# Nanobody substitutions against ferrous iron transport protein A

The target is ferrous iron transport protein A from a Candidatus Woesearchaeota archaeon.

Target sequence: MLLSDTTSSEKVKLVEIKDRSLKIHLLKLGIQEGDVVTISHKVSHGPFILQHKSQEIALGSKNLSQIEVRHYSN

Starting nanobody, numbered sequentially along the chain: QVQLVESGGGLVQVGGSLRLSCVVSGSFSDNSGMGWYRQAPGKRREMVADIYYFFEEDYAGSVKGRFTISRDNAKKTSYLQMNNVKPEDTGVYYCRLFGRDEYWGQGTQVTVSS

Predicted starting complex, target first:
């Protein structure tokens, strides 16, 4: 499923980052395919907050549609 | 502690241009989203523009093609370039910073006159 399809706080595994430039930018922050991240939706309609370790990143819906995820269970 | 200070508001003629600035003081992350909202008298505060990590931009339909949001992370600043302004653009413009927490500026008045 796409990251943009999530609507509540949940842990997901990053399966694929489809946009190459976005992939490179996230890699500079230490975030890559295979990582487990937490999605936080702090405001209605709009950006999601991607949490990875101590980092929090505000992503818009178009960037979220470039990221495939799956639910992560412990 | 995070504080947001808007500037650049004022009186502008219909069809004119104005540039708003918002400087963030305190903790700032390049990963945060920044945005501009506005409120006319008697109306609810509405989204005007947001800019995210990786510089994705989003605009209200009423301002598309006329307003442009941008950011300069080195200066901890977001900008709203308002072109071809209309009377309905009159209102108080608020800067917003959003990440783990959400912060608002105190607002700057924009008045469009004929």
């Amino acid at each position: 499923m796409l990251l943009s399809d999530t609507t509540s706080s949940e842990k997901v595994k990053l399966v694929e980052i489809k946009d190459r430039s976005l992939k490179i930018h996230l890699l500079k922050l230490g975030i890559q395919e295979g990582d487990v991240v937490t999605i936080s939706h702090k405001v209605s309609h709009g950006p999601f907050i991607l949490q990875h370790k101590s980092q929090e990143i505000a992503l818009g819906s178009k960037n979220l549609s470039q990221i495939e995820v799956r639910h992560y269970s412990n | 502690q995070v504080q947001l200070v808007e500037s650049g508001g004022g009186l502008v003629q219909v069809g004119g241009s104005l540039r708003l600035s918002c400087v963030v003081s305190g903790s700032f992350s390049d990963n945060s989203g920044m945005g501009w909202y506005r409120q006319a008298p008697g109306k609810r505060r509405e989204m005007v523009a947001d800019i995210y990590y990786f510089f994705e931009e989003d605009y209200a339909g009423s301002v598309k093609g006329r307003f442009t949001i941008s950011r300069d992370n080195a200066k901890k600043t977001s900008y709203l370039q308002m072109n071809n302004v209309k009377p309905e653009d009159t209102g108080v413009y608020y800067c917003r910073l959003f990440g783990r927490d959400e912060y608002w500026g105190q607002g700057t008045q924009v008045t469009v006159s004929s």

All structures and binding effects described here are computed predictions, not measurements.

## Side chains of CDR2 and CDR3

The CDR2 substitution F54K performs about as well in silico as the starting design, which remains the current lead. Binder F54 rests against target S21, L22, H25 and N63, a partly nonpolar patch. The lysine mutant cannot be placed reliably on the target, so its contacts offer no explanation.

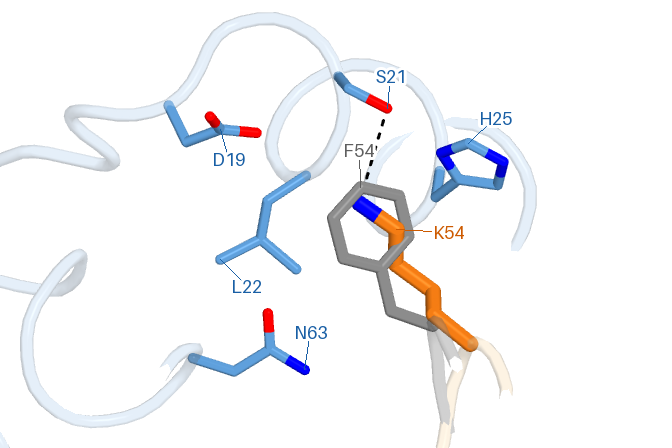
F54K beside target S21, L22, H25 and N63, with the old side chain in gray, the new one in orange and target residues in blue. Here and below, any dashes link polar atoms that lie close in one sampled model; the text follows the consensus of the predictions, so the two can differ.

E57K, also in CDR2, leaves predicted affinity essentially unchanged and is not kept. Binder E57 only grazes target K62, and the lysine makes no lasting contact. The position is probably too peripheral for a charge reversal to matter.

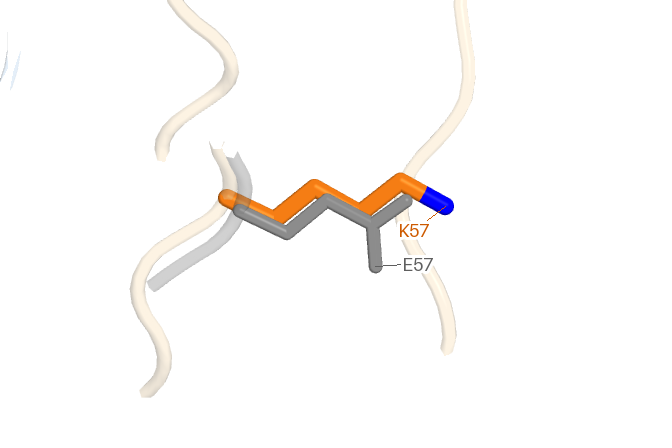
E57K, with no target residue near enough to be drawn.

In CDR3, D101Y neither outperforms nor underperforms the current lead in silico, and the aspartate stays. Binder D101 is at the limit of contact with target K42, while the tyrosine finds no stable partner. Neither the charge nor the ring appears to contribute much.

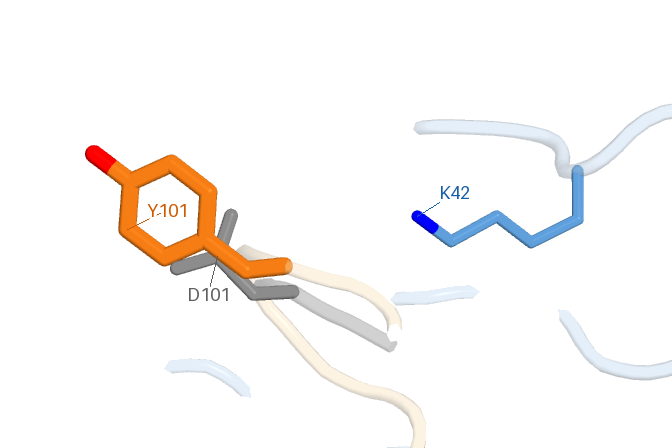
D101Y near target K42.

The CDR2 mutant Y52G is roughly level with the current lead in silico and is not adopted. Binder Y52 lies against target P47, L59 and G60, packing that glycine has no side chain to reproduce. The mutant's placement is uncertain, however, so the result is weak evidence that the ring is dispensable.

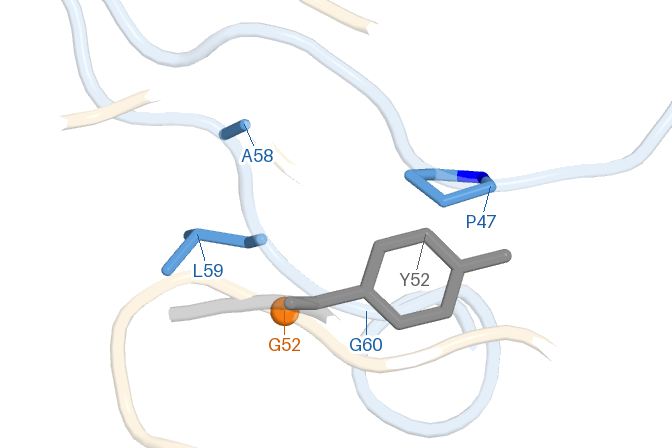
Y52G beside target P47, A58, L59 and G60.

## CDR2 at the target's helices and adjoining strand

F54L is expected to enhance affinity greatly, and this mutant becomes the current lead. Leucine keeps the contacts with target L22 and H25 but gives up those with the polar S21 and N63. Next door, binder Y53 now reaches target L26. A compact nonpolar residue may fit this helix better than phenylalanine and let its neighbor settle more deeply, without introducing a charge as lysine does.

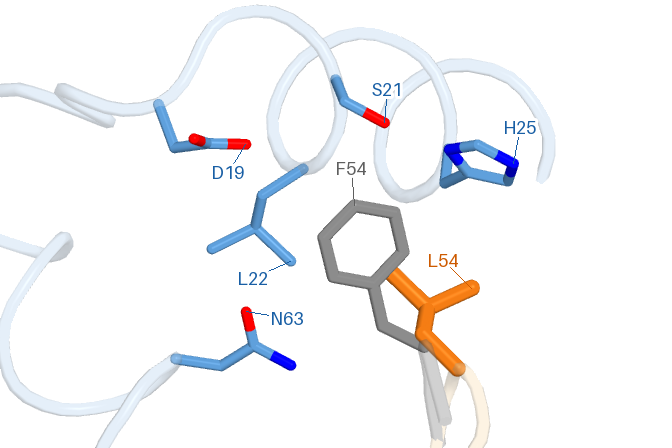
F54L beside target S21, L22, H25 and N63.

Y53R underperforms the current lead by a wide margin in silico and is dropped. Binder Y53 hydrogen bonds to the backbone of target H25 and packs against L26, L29, I57 and L59. Arginine retains only the I57 contact and the backbone-to-backbone hydrogen bond with A58. Binder L54 picks up target L59, while binder R100 loses its backbone hydrogen bond to target E56. A flexible, charged chain is probably a poor replacement for a ring in this hydrophobic pocket.

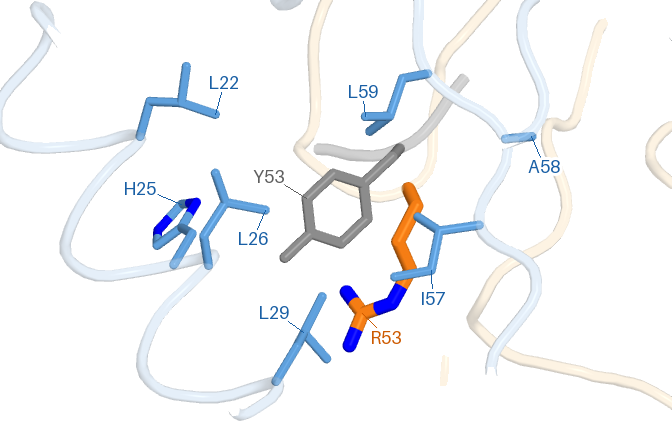
Y53R among target H25, L26, L29, I57, A58 and L59.

A large reduction in affinity is predicted for binder E56K, so the current lead stands. The glutamate lies against target G60 and K62 and hydrogen bonds to the backbone of S61, K62 and N63, as well as to the N63 side chain. Backbone amides at the start of a helix suit a carboxylate, whereas lysine cannot accept their hydrogen bonds. The mutant has no dependable modelled position, so this explanation rests on the glutamate's contacts alone.

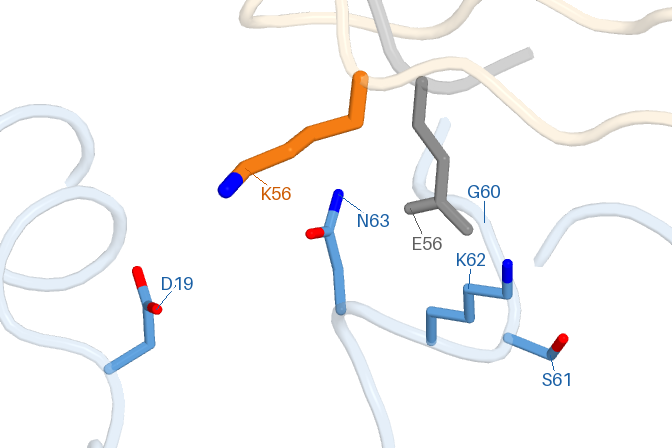
Binder E56K beside target G60, S61, K62 and N63.

Y53W outperforms the current lead in silico and takes its place, carrying L54 with it. Tryptophan gives up the tyrosine's hydrogen bond to target H25 but packs against L22 and H25 in addition to L26, L29, I57 and L59. The backbone pairing with A58 persists, although binder L54 no longer touches L22. Fuller occupation of the pocket between helix and strand apparently outweighs the lost polar contact.

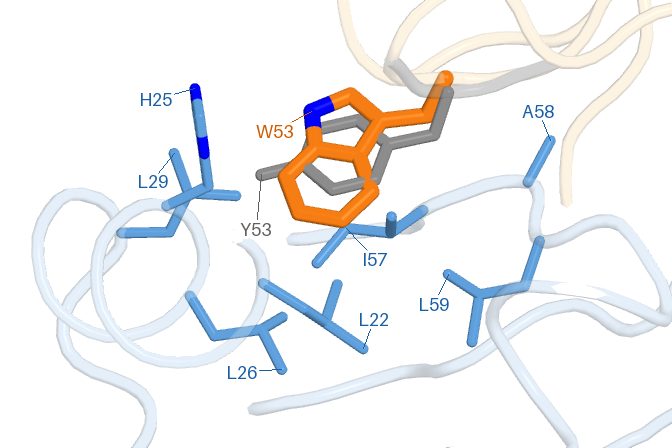
Y53W among target L22, H25, L26, L29, I57 and L59.

Y52L is expected to reduce affinity and is not carried forward. Leucine keeps target P47 and gains A58, but leaves L59 and G60, and binder F98 loses its own contact with A58. A branched side chain may cover this stretch less well than the flat tyrosine ring. The earlier glycine mutant shows no such penalty, but it has a different parent and an uncertain structure.

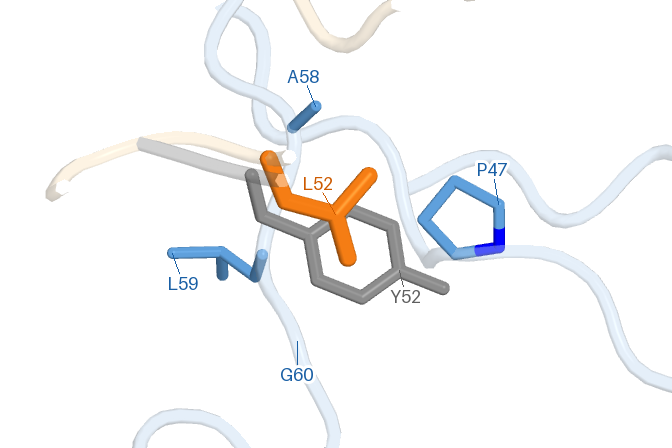
Y52L beside target P47, A58, L59 and G60.

With W53V, predicted affinity falls sharply, and tryptophan is retained. Valine still touches target H25, I57 and L59 and pairs with the A58 backbone, but it does not reach L22, L26 or L29. Binder N31 gains a hydrogen bond to target H25 and binder L54 regains L22, yet these do not compensate. Valine is probably too short to span the pocket.

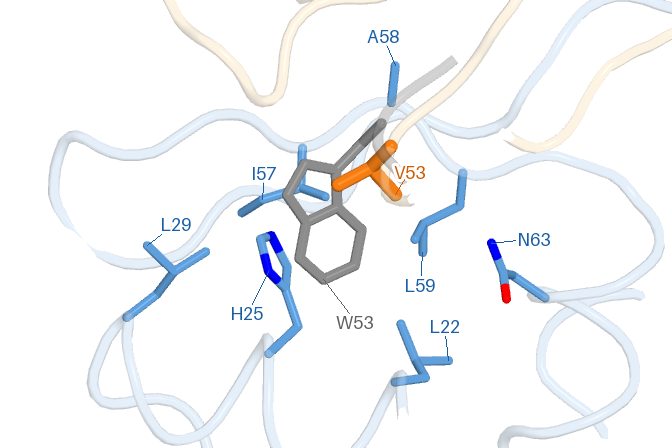
W53V among target L22, H25, L29, I57, A58 and L59.

## CDR3 around target E56

R100V has no clear effect on predicted affinity, and the current lead is unchanged. Both residues pack against target E56 and hydrogen bond to it through their backbone. Valine adds a backbone hydrogen bond to target K42 and a contact with Q51, while binder Y52 replaces binder F98 against target A58. The backbone at position 100 appears to matter more than its positive charge.

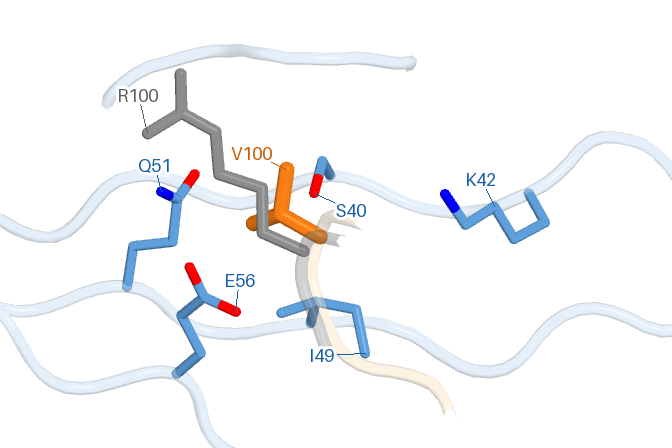
R100V near target K42, I49, Q51 and E56.

G99E performs much like the current lead in silico and is set aside. Binder G99 makes only marginal contact with target I49 and E56. The new glutamate brings a negative charge close to target E56, and any repulsion seems mild or offset, but it gains no useful packing.

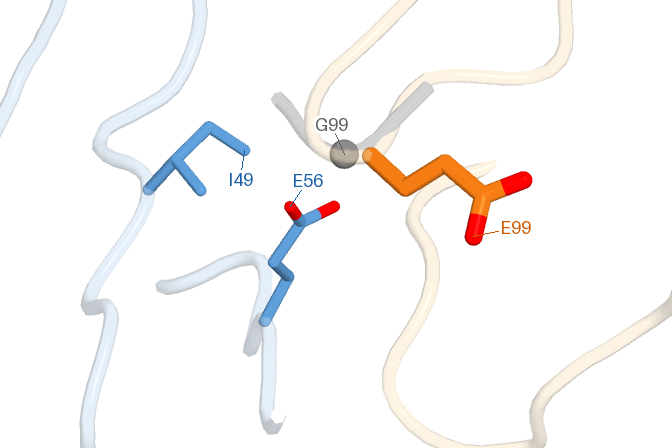
G99E near target I49 and E56.

## CDR2 on either side of target L59

Y52W markedly underperforms in silico, so tyrosine stays. Tryptophan holds target P47 and G60 but loses L59. Binder E56 also loses its hydrogen bond to the backbone of target N63, and binder F98 parts from target A58. The larger ring may disturb neighboring contacts instead of extending its own.

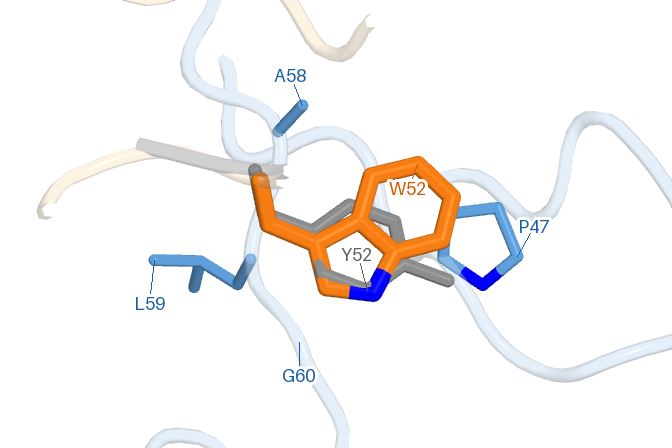
Y52W beside target P47, A58, L59 and G60.

Y52H is likewise expected to reduce affinity substantially and is not kept. Histidine touches target P47, A58 and G60, and binder R100 gains a backbone hydrogen bond to target K42, but binder F98 again loses A58. Leucine, tryptophan and histidine all miss target L59, which suggests that tyrosine's particular length and shape suit this site.

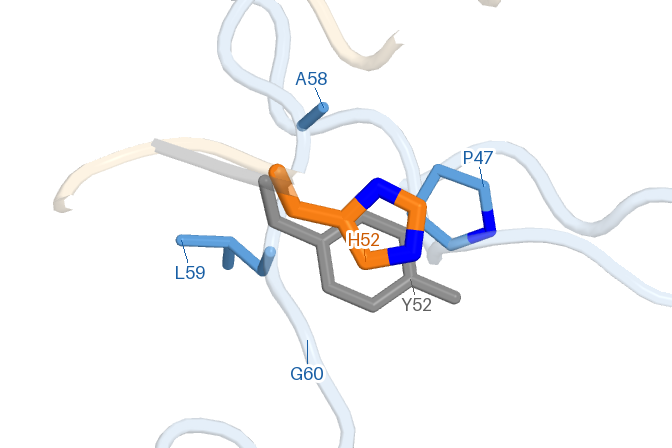
Y52H beside target P47, A58, L59 and G60.

The W53L mutant falls far behind the current lead in silico and is discarded. Like valine, leucine keeps target H25, I57, L59 and the A58 backbone pairing while losing L22, L26 and L29. A new backbone hydrogen bond to target N63 and the return of binder L54 to L22 do not make up the difference. Hydrophobicity alone seems insufficient without the breadth of an aromatic ring.

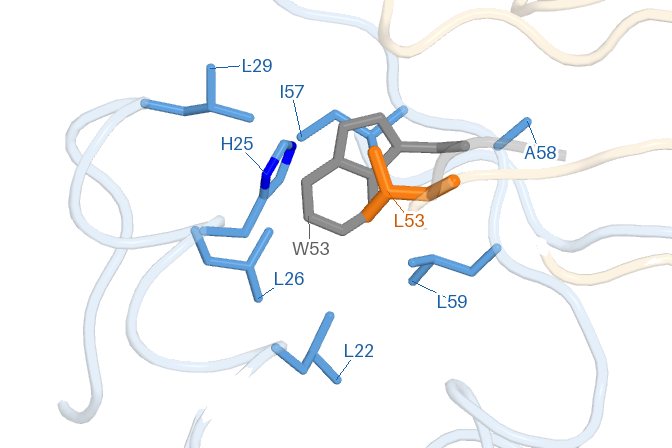
W53L among target L22, H25, L26, L29, I57 and L59.

## The CDRs along target residues 56 to 63

In CDR1, N31Y is predicted to weaken binding considerably, and asparagine is retained. Tyrosine preserves the packing on target I57 and the backbone pairing with A58, and adds a contact with L29. However, binder W53 loses target L22, and binder E56 loses its hydrogen bond to the target N63 side chain. The added bulk may shift CDR2 away from its preferred fit.

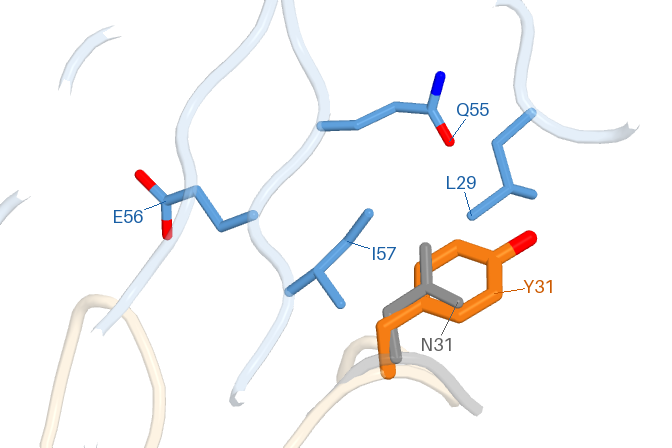
N31Y near target L29, Q55, E56 and I57.

Binder E56R underperforms severely in silico, leaving the current lead in place. As with lysine, the mutant cannot be positioned with confidence. Arginine cannot accept the hydrogen bonds that glutamate receives from target S61, K62 and N63, and it may be repelled by K62. Together the two basic substitutions suggest a preference for an acidic residue here.

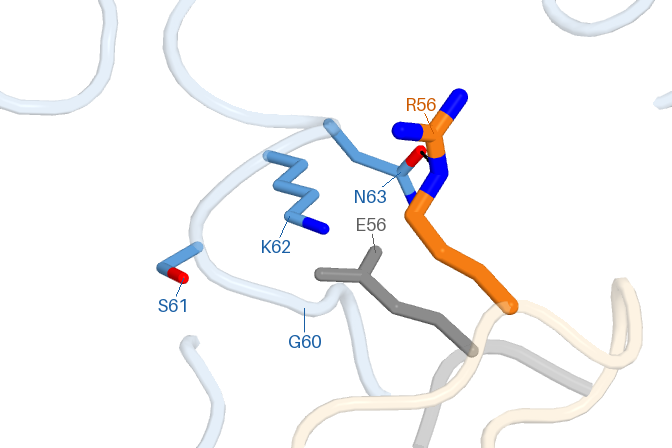
Binder E56R beside target G60, S61, K62 and N63.

In CDR3, G99L is expected to enhance affinity, and the mutant becomes the current lead. Where glycine only brushes target I49 and E56, leucine packs along E56, I57 and A58. Binder N31 also gains a hydrogen bond to the backbone of target E56. A nonpolar side chain probably fills space against the strand that glycine leaves empty and glutamate does not exploit.

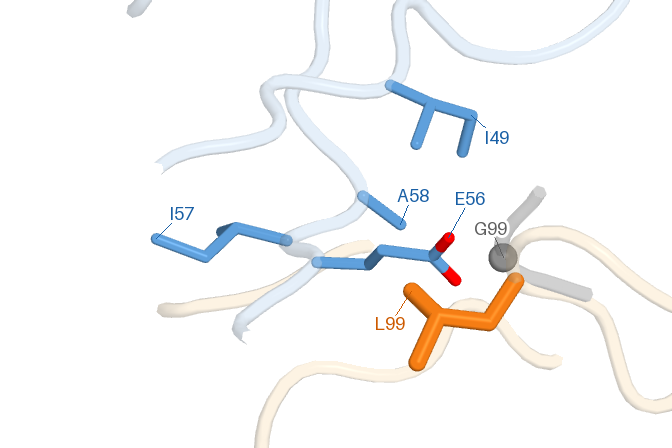
G99L beside target I49, E56, I57 and A58.

## The final design and the target's preferences

The best design overall combines Y53W, F54L and G99L. It far outperforms the starting nanobody in silico, and its interface is modelled with confidence.

Final sequence: QVQLVESGGGLVQVGGSLRLSCVVSGSFSDNSGMGWYRQAPGKRREMVADIYWLFEEDYAGSVKGRFTISRDNAKKTSYLQMNNVKPEDTGVYYCRLFLRDEYWGQGTQVTVSS

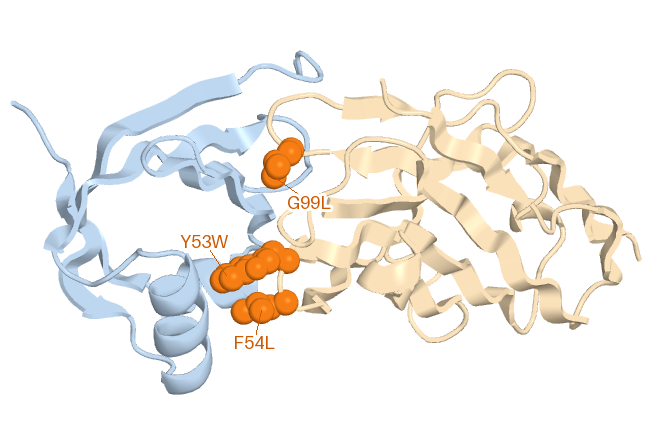
The final complex, with the target in pale blue, the binder in pale orange and side chains that differ from the start as orange spheres.

The predictions favor a large aromatic residue at binder position 53, with tryptophan ahead of tyrosine, to fill the pocket formed by target L22, H25, L26, L29, I57 and L59. They also favor leucine at 54 against target H25, tyrosine at 52 over target P47, L59 and G60, and leucine at 99 along the target strand from E56 to A58. Binder F98, which is never varied, adds packing on target P47 and A58.

The preferred polar anchor is glutamate at binder position 56, facing the target backbone from S61 to N63. Binder N31 and W53 pair with the backbone of target A58, and the backbone of binder R100 bonds to target E56. Binder positions 57, 100 and 101 tolerate the substitutions tried, without predicted gain.

The predictions argue against a positive charge at binder position 56, arginine or an aliphatic residue at 53, a bulky ring at 31, and leucine, histidine or tryptophan at 52.